# Mutating a helical minibinder against the flagellar chaperone FliS

Target, the bacterial flagellar secretion chaperone FliS: MSSNNGYEKYKKVDVSTASQNRLIVMLYDGAIKFLETACAAMDKKHGTEEAHNNIVKAQEIIYELLSSLNYEAGDIAHRLASIYTYMNQKLTEGNISKTKPPLLEVIRYLKELKTAWEGVEEQMSKANTENKTSANNNNSKDNSSSSSNTDSKLNITG

Starting design, a 77-residue minibinder: MLSEEEKEKIVEELEKLDKENKKAYKEALERHLDLAEAFIEGKGEKEIEEAKEKFIEAMEKLYKIAEKKEKLYEKLQ

Structure prediction before any mutation:
Amino acid sequence: MSSNNGYEKYKKVDVSTASQNRLIVMLYDGAIKFLETACAAMDKKHGTEEAHNNIVKAQEIIYELLSSLNYEAGDIAHRLASIYTYMNQKLTEGNISKTKPPLLEVIRYLKELKTAWEGVEEQMSKANTENKTSANNNNSKDNSSSSSNTDSKLNITG
Amino acid sequence: MLSEEEKEKIVEELEKLDKENKKAYKEALERHLDLAEAFIEGKGEKEIEEAKEKFIEAMEKLYKIAEKKEKLYEKLQ
């Protein structure tokens, strides 16, 4: 609010956006790995404690993933809670019964979400390469906030 | 070494980007939730792939805004 806040406020906000995407992918990987380890432990004669510990670790990561989403809307908060509750219930069921199917369902779900986040990572990397190769930032074009509109660049004839 | 006029223009553009970011972030979060719900509800592969594409597009928009803001912050340092 003071006179020197405008620039400092903005300076602090954006440093972590790309790092946050990579962290999210790594967290998905970690949760999947813990659940796969728990499934393998269920095949062991004395693997009950190992399965339990790994399921709980995965649940902690899933909670962290969902709580890291910065949101304010009440309907979004409700939807987020429902998703978390569903996954937590499935993992708890698998933990109590020491059966794989509930864990495998959550693993499949997590793998698909991880793949979506990796697609975001890939698109961000591709866009950066195109922009640098094309020279000159084409930010002046007012094409409806769409991300890929390099048509107006005079890339070729140069 | 920025003039006061140049600083004002940059801050004004950052304020515009903040509004865009709020909208883009909400859209990205909604597309993320749509995708997660599609899995839970057992939607078909086509519907899941479409939800994935929409989520990726929403996140790409958000990333572009972050990239624009980063360039403006570099000018203010």
């Amino acid at each position: 609010m003071s006179s020197n806040n405008g620039y400092e406020k903005y300076k602090k906000v954006d440093v972590s956006t790309a790092s946050q995407n990579r962290l999210i992918v790594m967290l998905y990987d970690g949760a999947i790995k813990f659940l796969e380890t728990a499934c393998a432990a269920m095949d062991k004669k004395h693997g009950t404690e190992e399965a339990h510990n790994n399921i709980v670790k995965a649940q902690e990561i899933i909670y962290e993933l969902l709580s890291s989403l910065n949101y304010e809307a009440g309907d979004i908060a409700h939807r987020l809670a429902s998703i978390y509750t569903y996954m937590n219930q499935k993992l708890t069921e698998g933990n109590i019964s020491k059966t794989k199917p509930p864990l495998l369902e959550v693993i499949r779900y997590l793998k698909e979400l991880k793949t979506a986040w990796e697609g975001v990572e890939e698109q961000m990397s591709k866009a950066n390469t195109e922009n640098k190769t094309s020279a000159n930032n084409n930010n002046s074009k007012d094409n409806s906030s769409s991300s890929s509109n390099t048509d107006s660049k005079l890339n070729i004839t140069g | 070494m920025l003039s006061e006029e140049e600083k004002e223009k940059i801050v004004e553009e950052l304020e515009k980007l903040d509004k865009e970011n709020k909208k883009a972030y909400k859209e990205a979060l909604e597309r993320h939730l749509d995708l997660a719900e599609a899995f839970i509800e057992g939607k078909g592969e086509k519907e899941i792939e479409e939800a994935k594409e929409k989520f990726i597009e929403a996140m790409e928009k958000l990333y572009k805004i972050a990239e624009k803001k980063e360039k403006l912050y570099e000018k203010l340092q």

The binder's first helix lies against target Ile76, Arg79, Leu80, Ile83 and Leu113. Its second follows the target helix from Glu112 to Met124, and both reach target Tyr7 and Tyr10. All structures and binding effects here are computed, with none measured.

Every mutation is in the binder. Each mutant is built on and compared with the template, the best design so far.

## Leu29 to Val

What happens when Leu29, in the first helix, becomes Val?

Result: Predicted affinity is essentially unchanged. Leu packs against target Leu69 and Ile76. In a shifted pose, Val keeps both and adds target Tyr71, while binder His32 gains a hydrogen bond to target Tyr28. The adjustment may offset the shorter side chain.

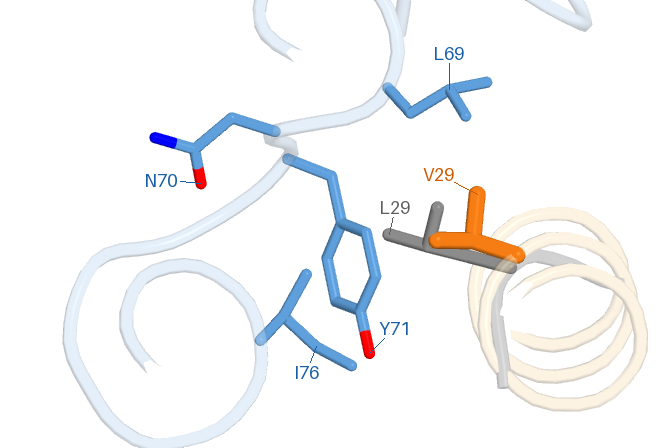
Leu29 to Val near target Leu69, Tyr71 and Ile76, with the old side chain gray, the new one orange and target residues blue. Dashes in these pictures mark polar contacts in a single prediction; some don't hold up in repeat predictions, and the text doesn't count them.

## Phe55 to Trp and Ile56 to Val

How does the second helix respond to Trp55 and Val56 together?

Result: This is a poorer predicted binder. In the template, Phe55 rests on target Ala116, Trp117 and Val120, and Ile56 on target Gly119 and Gln123. The mutant cannot be placed reliably, and either change could be responsible.

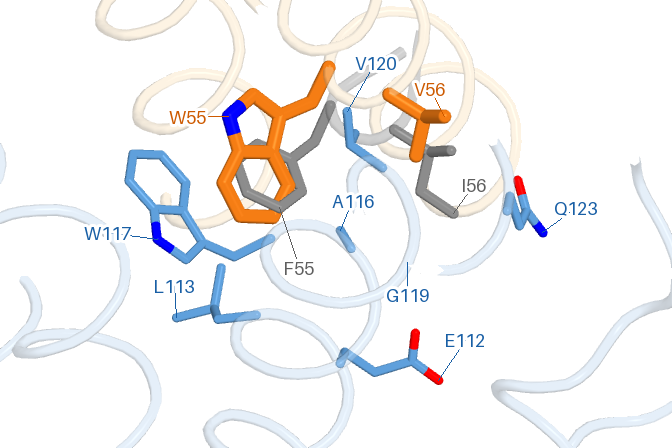
Phe55 to Trp and Ile56 to Val beside target Ala116, Trp117, Val120 and Gln123.

## Lys52 to Gly

What follows from replacing Lys52, in the second helix, with Gly?

Result: Predicted affinity decreases, and the binding mode becomes uncertain. Lys forms a salt bridge with target Glu112, which Gly cannot do. Gly also tends to destabilize helices, so both effects may contribute.

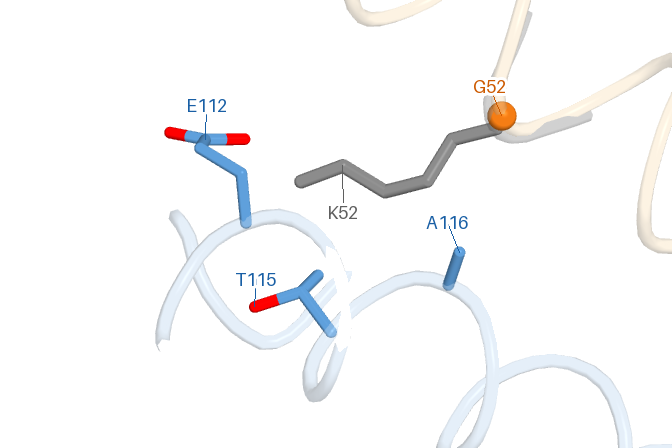
Lys52 to Gly near target Glu112, Thr115 and Ala116.

## Glu8 to Met

Does changing Glu8 to Met, early in the first helix, matter?

Result: The mutant is about as good a predicted binder as the template. Neither residue has a lasting contact with FliS, which probably explains why losing the charge matters so little.

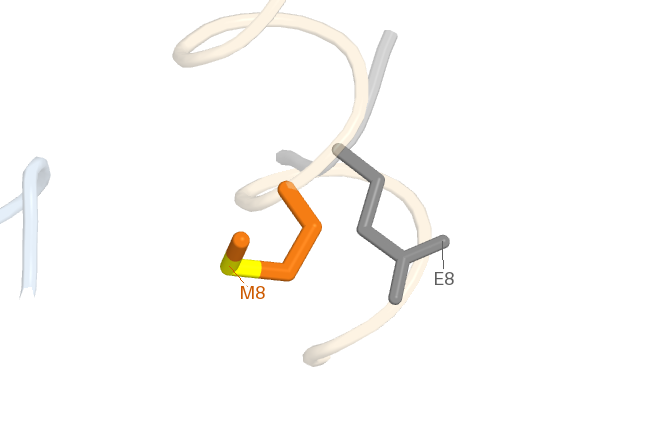
Glu8 to Met, with no target residue close enough to be drawn.

## Lys71 to Phe

What does Phe do in place of Lys71, late in the second helix?

Result: Predicted affinity stays level. Neither Lys nor Phe touches the target consistently, so the ring appears to have no surface to pack against.

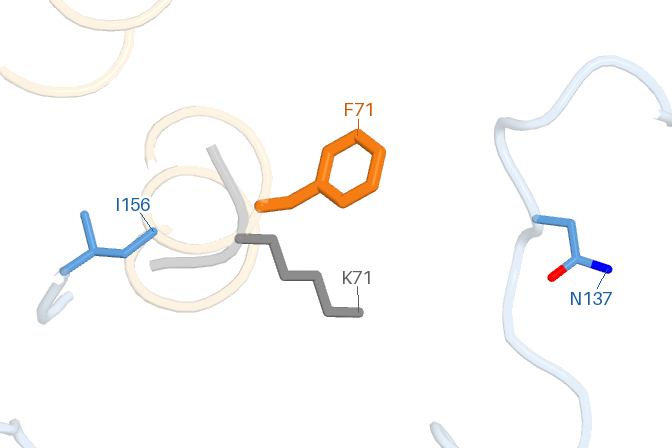
Lys71 to Phe with target Asn137 and Ile156.

## Tyr25 to Phe and Leu76 to Ile

What is the effect of combining Phe25 with Ile76 in the binder?

Result: Predicted affinity decreases. In the first helix, Tyr25 only grazes target Leu69 and Asn70, while Leu76, near the binder's end, packs against target Tyr7. No dependable pose emerges, so the lost hydroxyl and the altered branching both remain suspects.

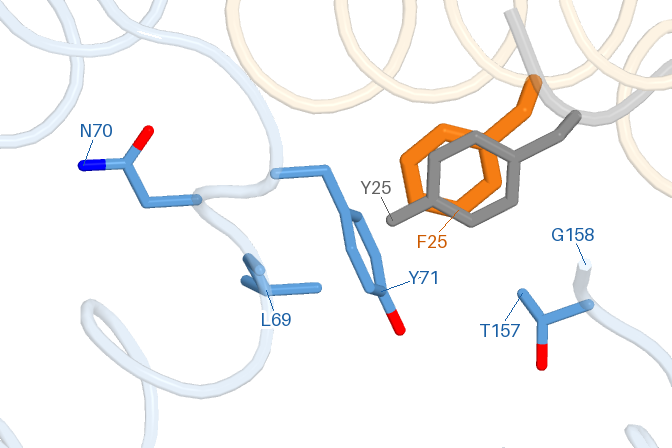
Tyr25 to Phe near target Leu69, Asn70 and Tyr71.

## Leu29 to Thr

How does the small, polar Thr fare at position 29?

Result: Predicted affinity barely moves. Thr keeps Leu's contact with target Leu69 but loses target Ile76. The pose shifts, letting binder His32 pack against target Leu69 and hydrogen-bond to target Tyr28. As with Val, rearrangement may compensate.

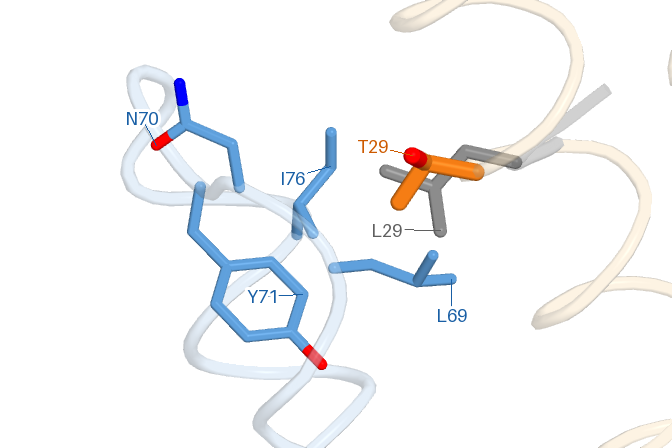
Leu29 to Thr beside target Leu69 and Ile76.

## Ala36 to Val

What happens when Ala36, in the first helix, grows to Val?

Result: Predicted affinity increases greatly, and this mutant becomes the template. Ala touches only target Ile83, whereas Val also reaches target Leu113. Its extra methyl groups plausibly fill a hydrophobic gap between those target helices.

Binder Tyr25 gains contacts with target Ala73 and Thr157, and binder Leu29 with target Ala77. The gain comes despite binder His32 losing target Trp117 and binder Asp34 losing its salt bridge to target Arg79.

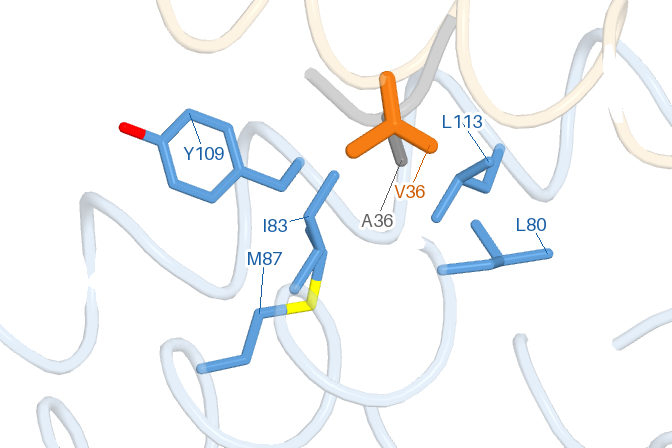
Ala36 to Val among target Leu80, Ile83, Tyr109 and Leu113.

## Leu14 to Ile and Tyr63 to Ala

How does the binder fare with Ile14 and Ala63?

Result: It is a much poorer predicted binder, with no trustworthy pose. Leu14 in the first helix packs against target Tyr10. Tyr63 in the second lies against target Asn21, Val120 and Met124 and hydrogen-bonds to that Asn. Removing its ring is the likelier cause, though the pair leaves this unproven.

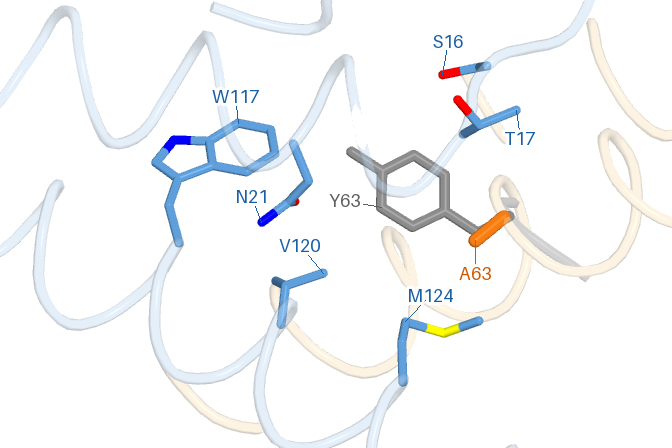
Tyr63 to Ala, laid onto the earlier design's pose, near target Asn21, Val120 and Met124.

## His32 to Val

What does swapping His32 for Val do in the first helix?

Result: Predicted affinity decreases sharply. His packs against target Leu80 and Tyr84 and hydrogen-bonds to the latter. The mutant adopts a different pose, with Val against target Glu112, Leu113 and Ala116. The polar ring may help set the binder's position in a way that Val cannot.

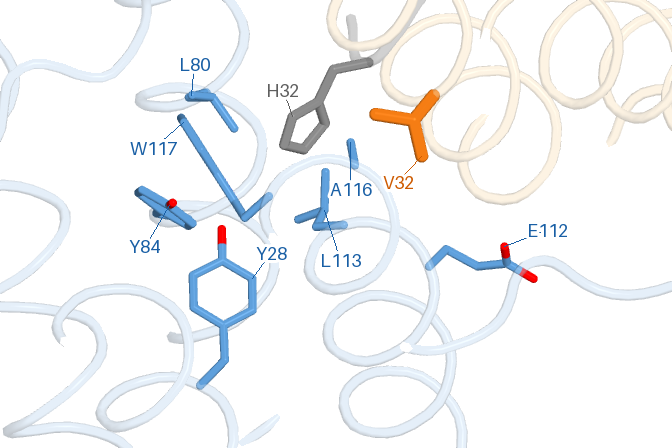
His32 to Val with target Leu80, Tyr84, Glu112, Leu113 and Ala116.

## Tyr73 to Trp

What comes of exchanging Tyr73, late in the second helix, for Trp?

Result: The mutant is a poorer predicted binder. Tyr packs against target Tyr10, Val13 and Val15, while Trp finds no stable partner. Binder Val11 and Asp18 also lose their hold on target Tyr10, suggesting that the bulkier ring disturbs the surrounding patch.

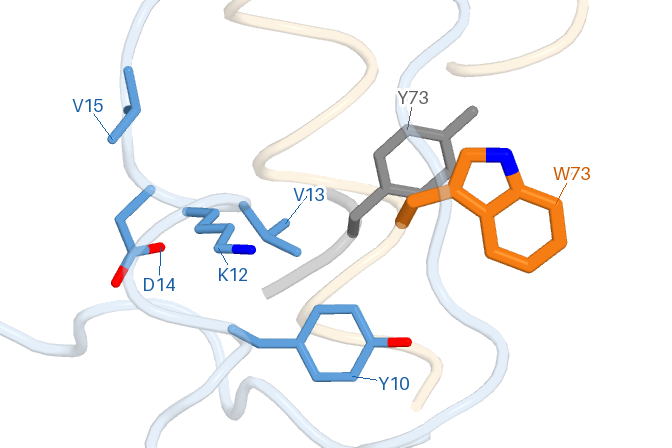
Tyr73 to Trp near target Tyr10, Val13 and Val15.

## Leu35 to His

How does His compare with Leu at position 35 in the first helix?

Result: Predicted affinity increases, and His35 joins Val36 in the template. Leu only brushes target Leu113 and Ala116. His packs against target Glu112 and hydrogen-bonds to it, so a polar donor seems to suit this acidic neighbor.

The pose also shifts. Binder Lys52 gains target Thr115 and Ala116, binder Phe39 trades target Leu113 for Arg108, and binder His32 loses target Tyr84.

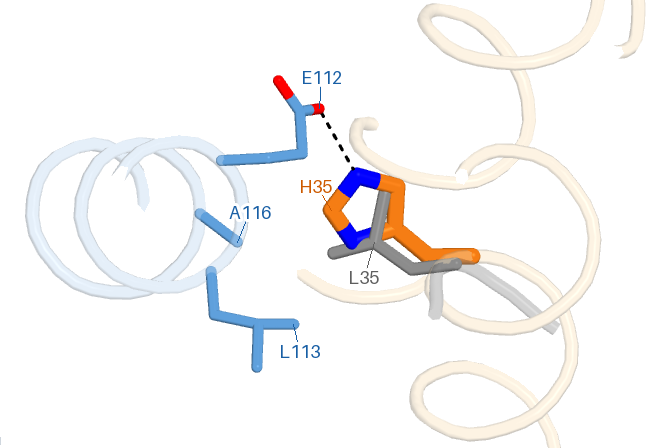
Leu35 to His beside target Glu112, Leu113 and Ala116.

## Leu14 to Tyr

What changes when Leu14 becomes Tyr?

Result: Predicted affinity remains about the same. The pose shifts, and Tyr replaces Leu's contact with target Tyr10 with nothing lasting. That contact appears to contribute little in this template.

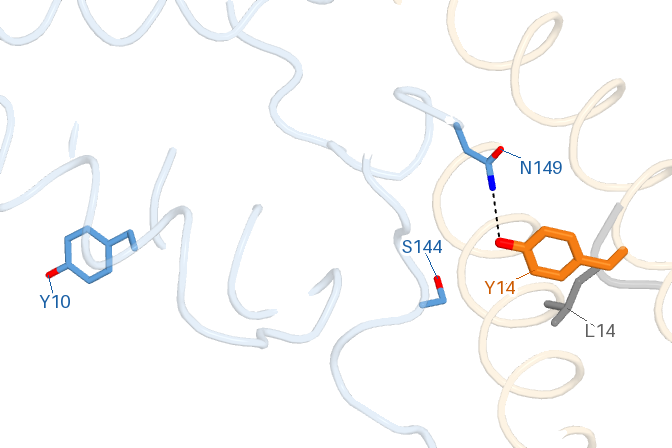
Leu14 to Tyr with target Tyr10, Ser144 and Asn149.

## Tyr63 to Phe

What is the effect of turning Tyr63 into Phe, removing only the hydroxyl?

Result: Predicted affinity decreases. In a shifted pose, Phe still packs against target Asn21, Val120 and Met124, but the hydrogen bond to target Asn21 and the contact with target Thr17 disappear. This spot seems to favor a ring with a polar tip.

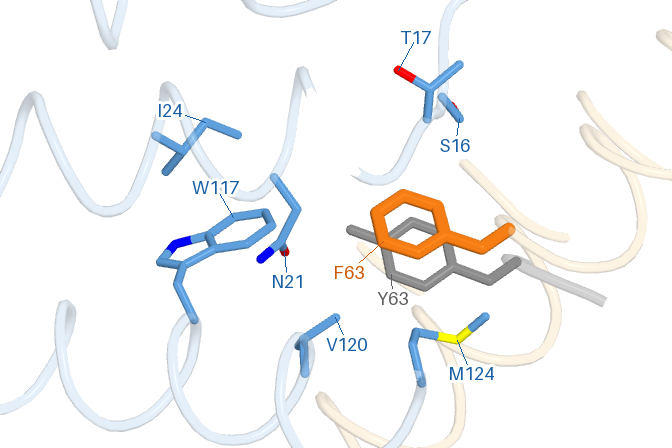
Tyr63 to Phe near target Thr17, Asn21, Val120 and Met124.

## Phe55 to Tyr and Leu62 to Phe

How do Tyr55 and Phe62 behave together in the second helix?

Result: They make a far poorer predicted binder, whose placement is unresolved. Phe55 lies on target Ala116, Trp117 and Val120, while Leu62 has no persistent target contact. A hydroxyl may sit badly on that hydrophobic patch, or Phe62 may disturb the binder's own packing.

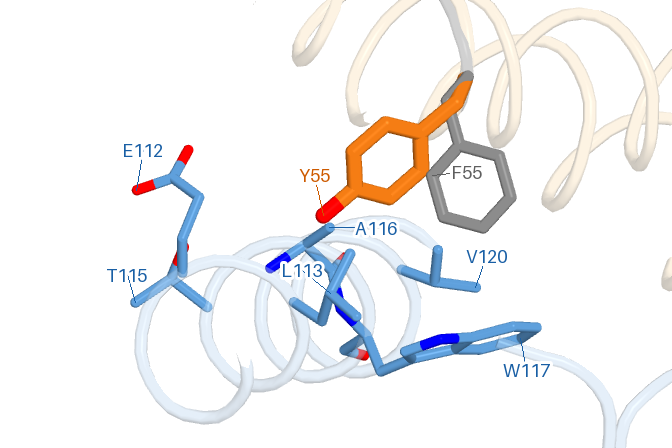
Phe55 to Tyr, laid onto the earlier design's pose, near target Ala116, Trp117 and Val120.

## Ile56 to Met

What does Met do in place of Ile56?

Result: Predicted affinity decreases steeply. Ile fits against target Gly119, Val120 and Gln123, and its compact, branched shape may suit that surface better than a long, flexible chain. With no reliable model of the mutant complex, this explanation is tentative.

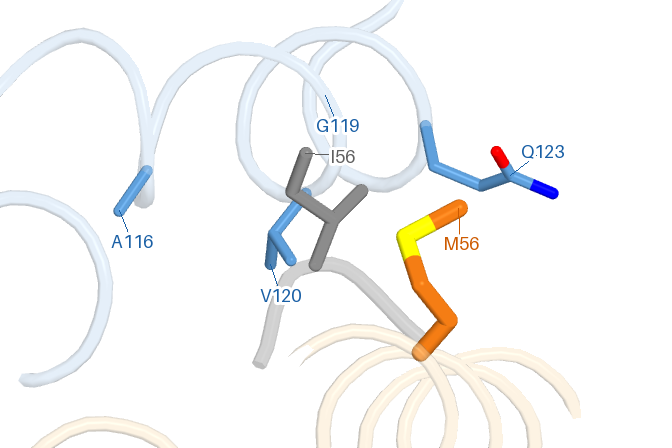
Ile56 to Met beside target Gly119, Val120 and Gln123.

## Ile40 to Met and Ala66 to Ile

What happens with Met40 in the first helix and Ile66 in the second?

Result: The mutant is a better predicted binder, and both mutations enter the template. Ile40 touches only target Tyr109, while Met also reaches target Ile83 and Tyr86. Ile66 packs against target Thr17, which Ala scarcely meets. Nearby, binder Phe39 regains target Leu113 and leaves Arg108, while binder Val36 loses that Leu. Both new side chains extend the packing, so neither can take sole credit.

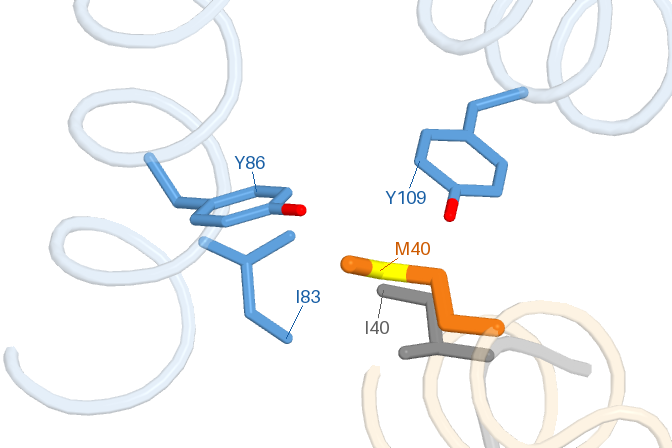
Ile40 to Met near target Ile83, Tyr86 and Tyr109.

## Lys52 to Arg

How does Arg compare with Lys at position 52?

Result: The two are comparable predicted binders. Arg keeps the salt bridge to target Glu112 and the contact with target Ala116, but packs against target Thr115 where Lys forms a hydrogen bond. Binder Ile48 also meets target Glu112. Either long, positive side chain seems to serve.

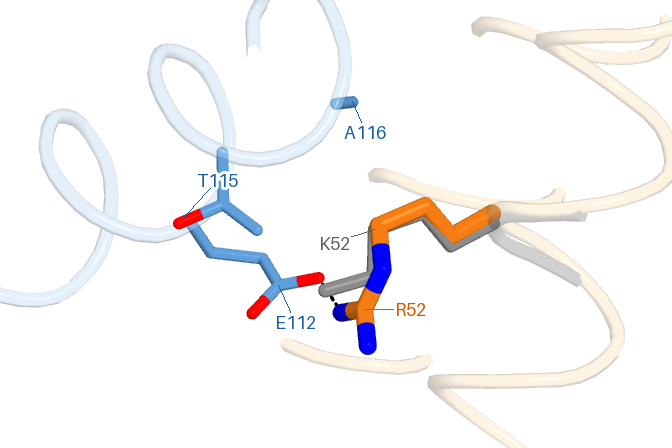
Lys52 to Arg beside target Glu112, Thr115 and Ala116.

## Glu37 to Trp and Tyr73 to Phe

What is the combined effect of Trp37 in the first helix and Phe73 in the second?

Result: Predicted affinity holds roughly steady. Glu37's salt bridge to target Arg79 disappears, as do Tyr73's packing and backbone hydrogen bond with target Tyr10. Neither replacement makes a stable contact, so the contacts do not explain the tie. It does suggest that Trp73's earlier penalty involves more than losing Tyr's own contacts.

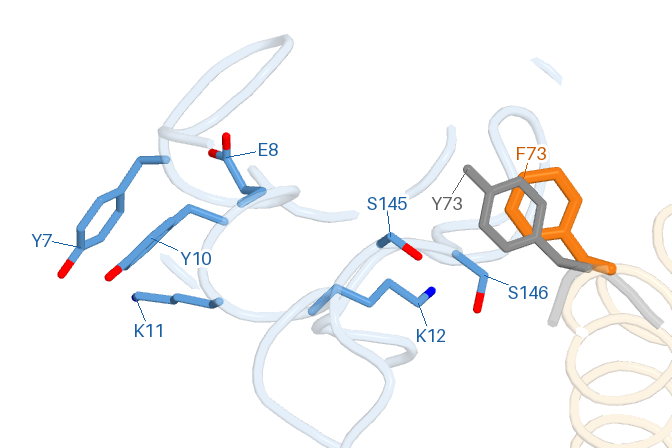
Tyr73 to Phe near target Tyr7, Tyr10 and Lys11.

## What FliS wants from a binder

The best design carries Leu35 to His, Ala36 to Val, Ile40 to Met and Ala66 to Ile. It is a far better predicted binder than the start, with a confidently modelled interface.

Final design: MLSEEEKEKIVEELEKLDKENKKAYKEALERHLDHVEAFMEGKGEKEIEEAKEKFIEAMEKLYKIIEKKEKLYEKLQ

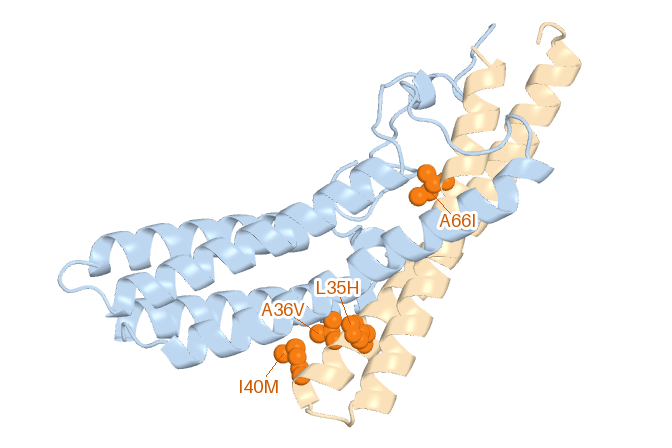
The final complex, with the target pale blue, the binder pale orange and side chains that differ from the start as orange spheres.

Along the binder's first helix, the predictions favor hydrophobic packing across target Ile76, Leu80, Ile83, Tyr109 and Leu113, supplied by Leu29, Leu33, Val36, Phe39 and Met40. Val36 gives the largest gain, whereas position 29 tolerates smaller residues. Along the second helix, Phe55, Ile56 and Met59 cover the target surface around Trp117 and Val120. Ile66 meets target Thr17, though its benefit is seen only together with Met40.

The predictions also favor well-placed polar groups in the binder: His35 and Lys or Arg at 52 for target Glu112, Tyr63 for target Asn21, and His32 beside target Leu80 and Trp117.

They disfavor Val32, Gly52, Met56, Phe63 and Trp73. Replacing Phe55 also looks risky, although the evidence comes only from double mutants. Adding hydrophobic side chains at positions 8 and 71, which lack steady contact with FliS, brings no predicted gain.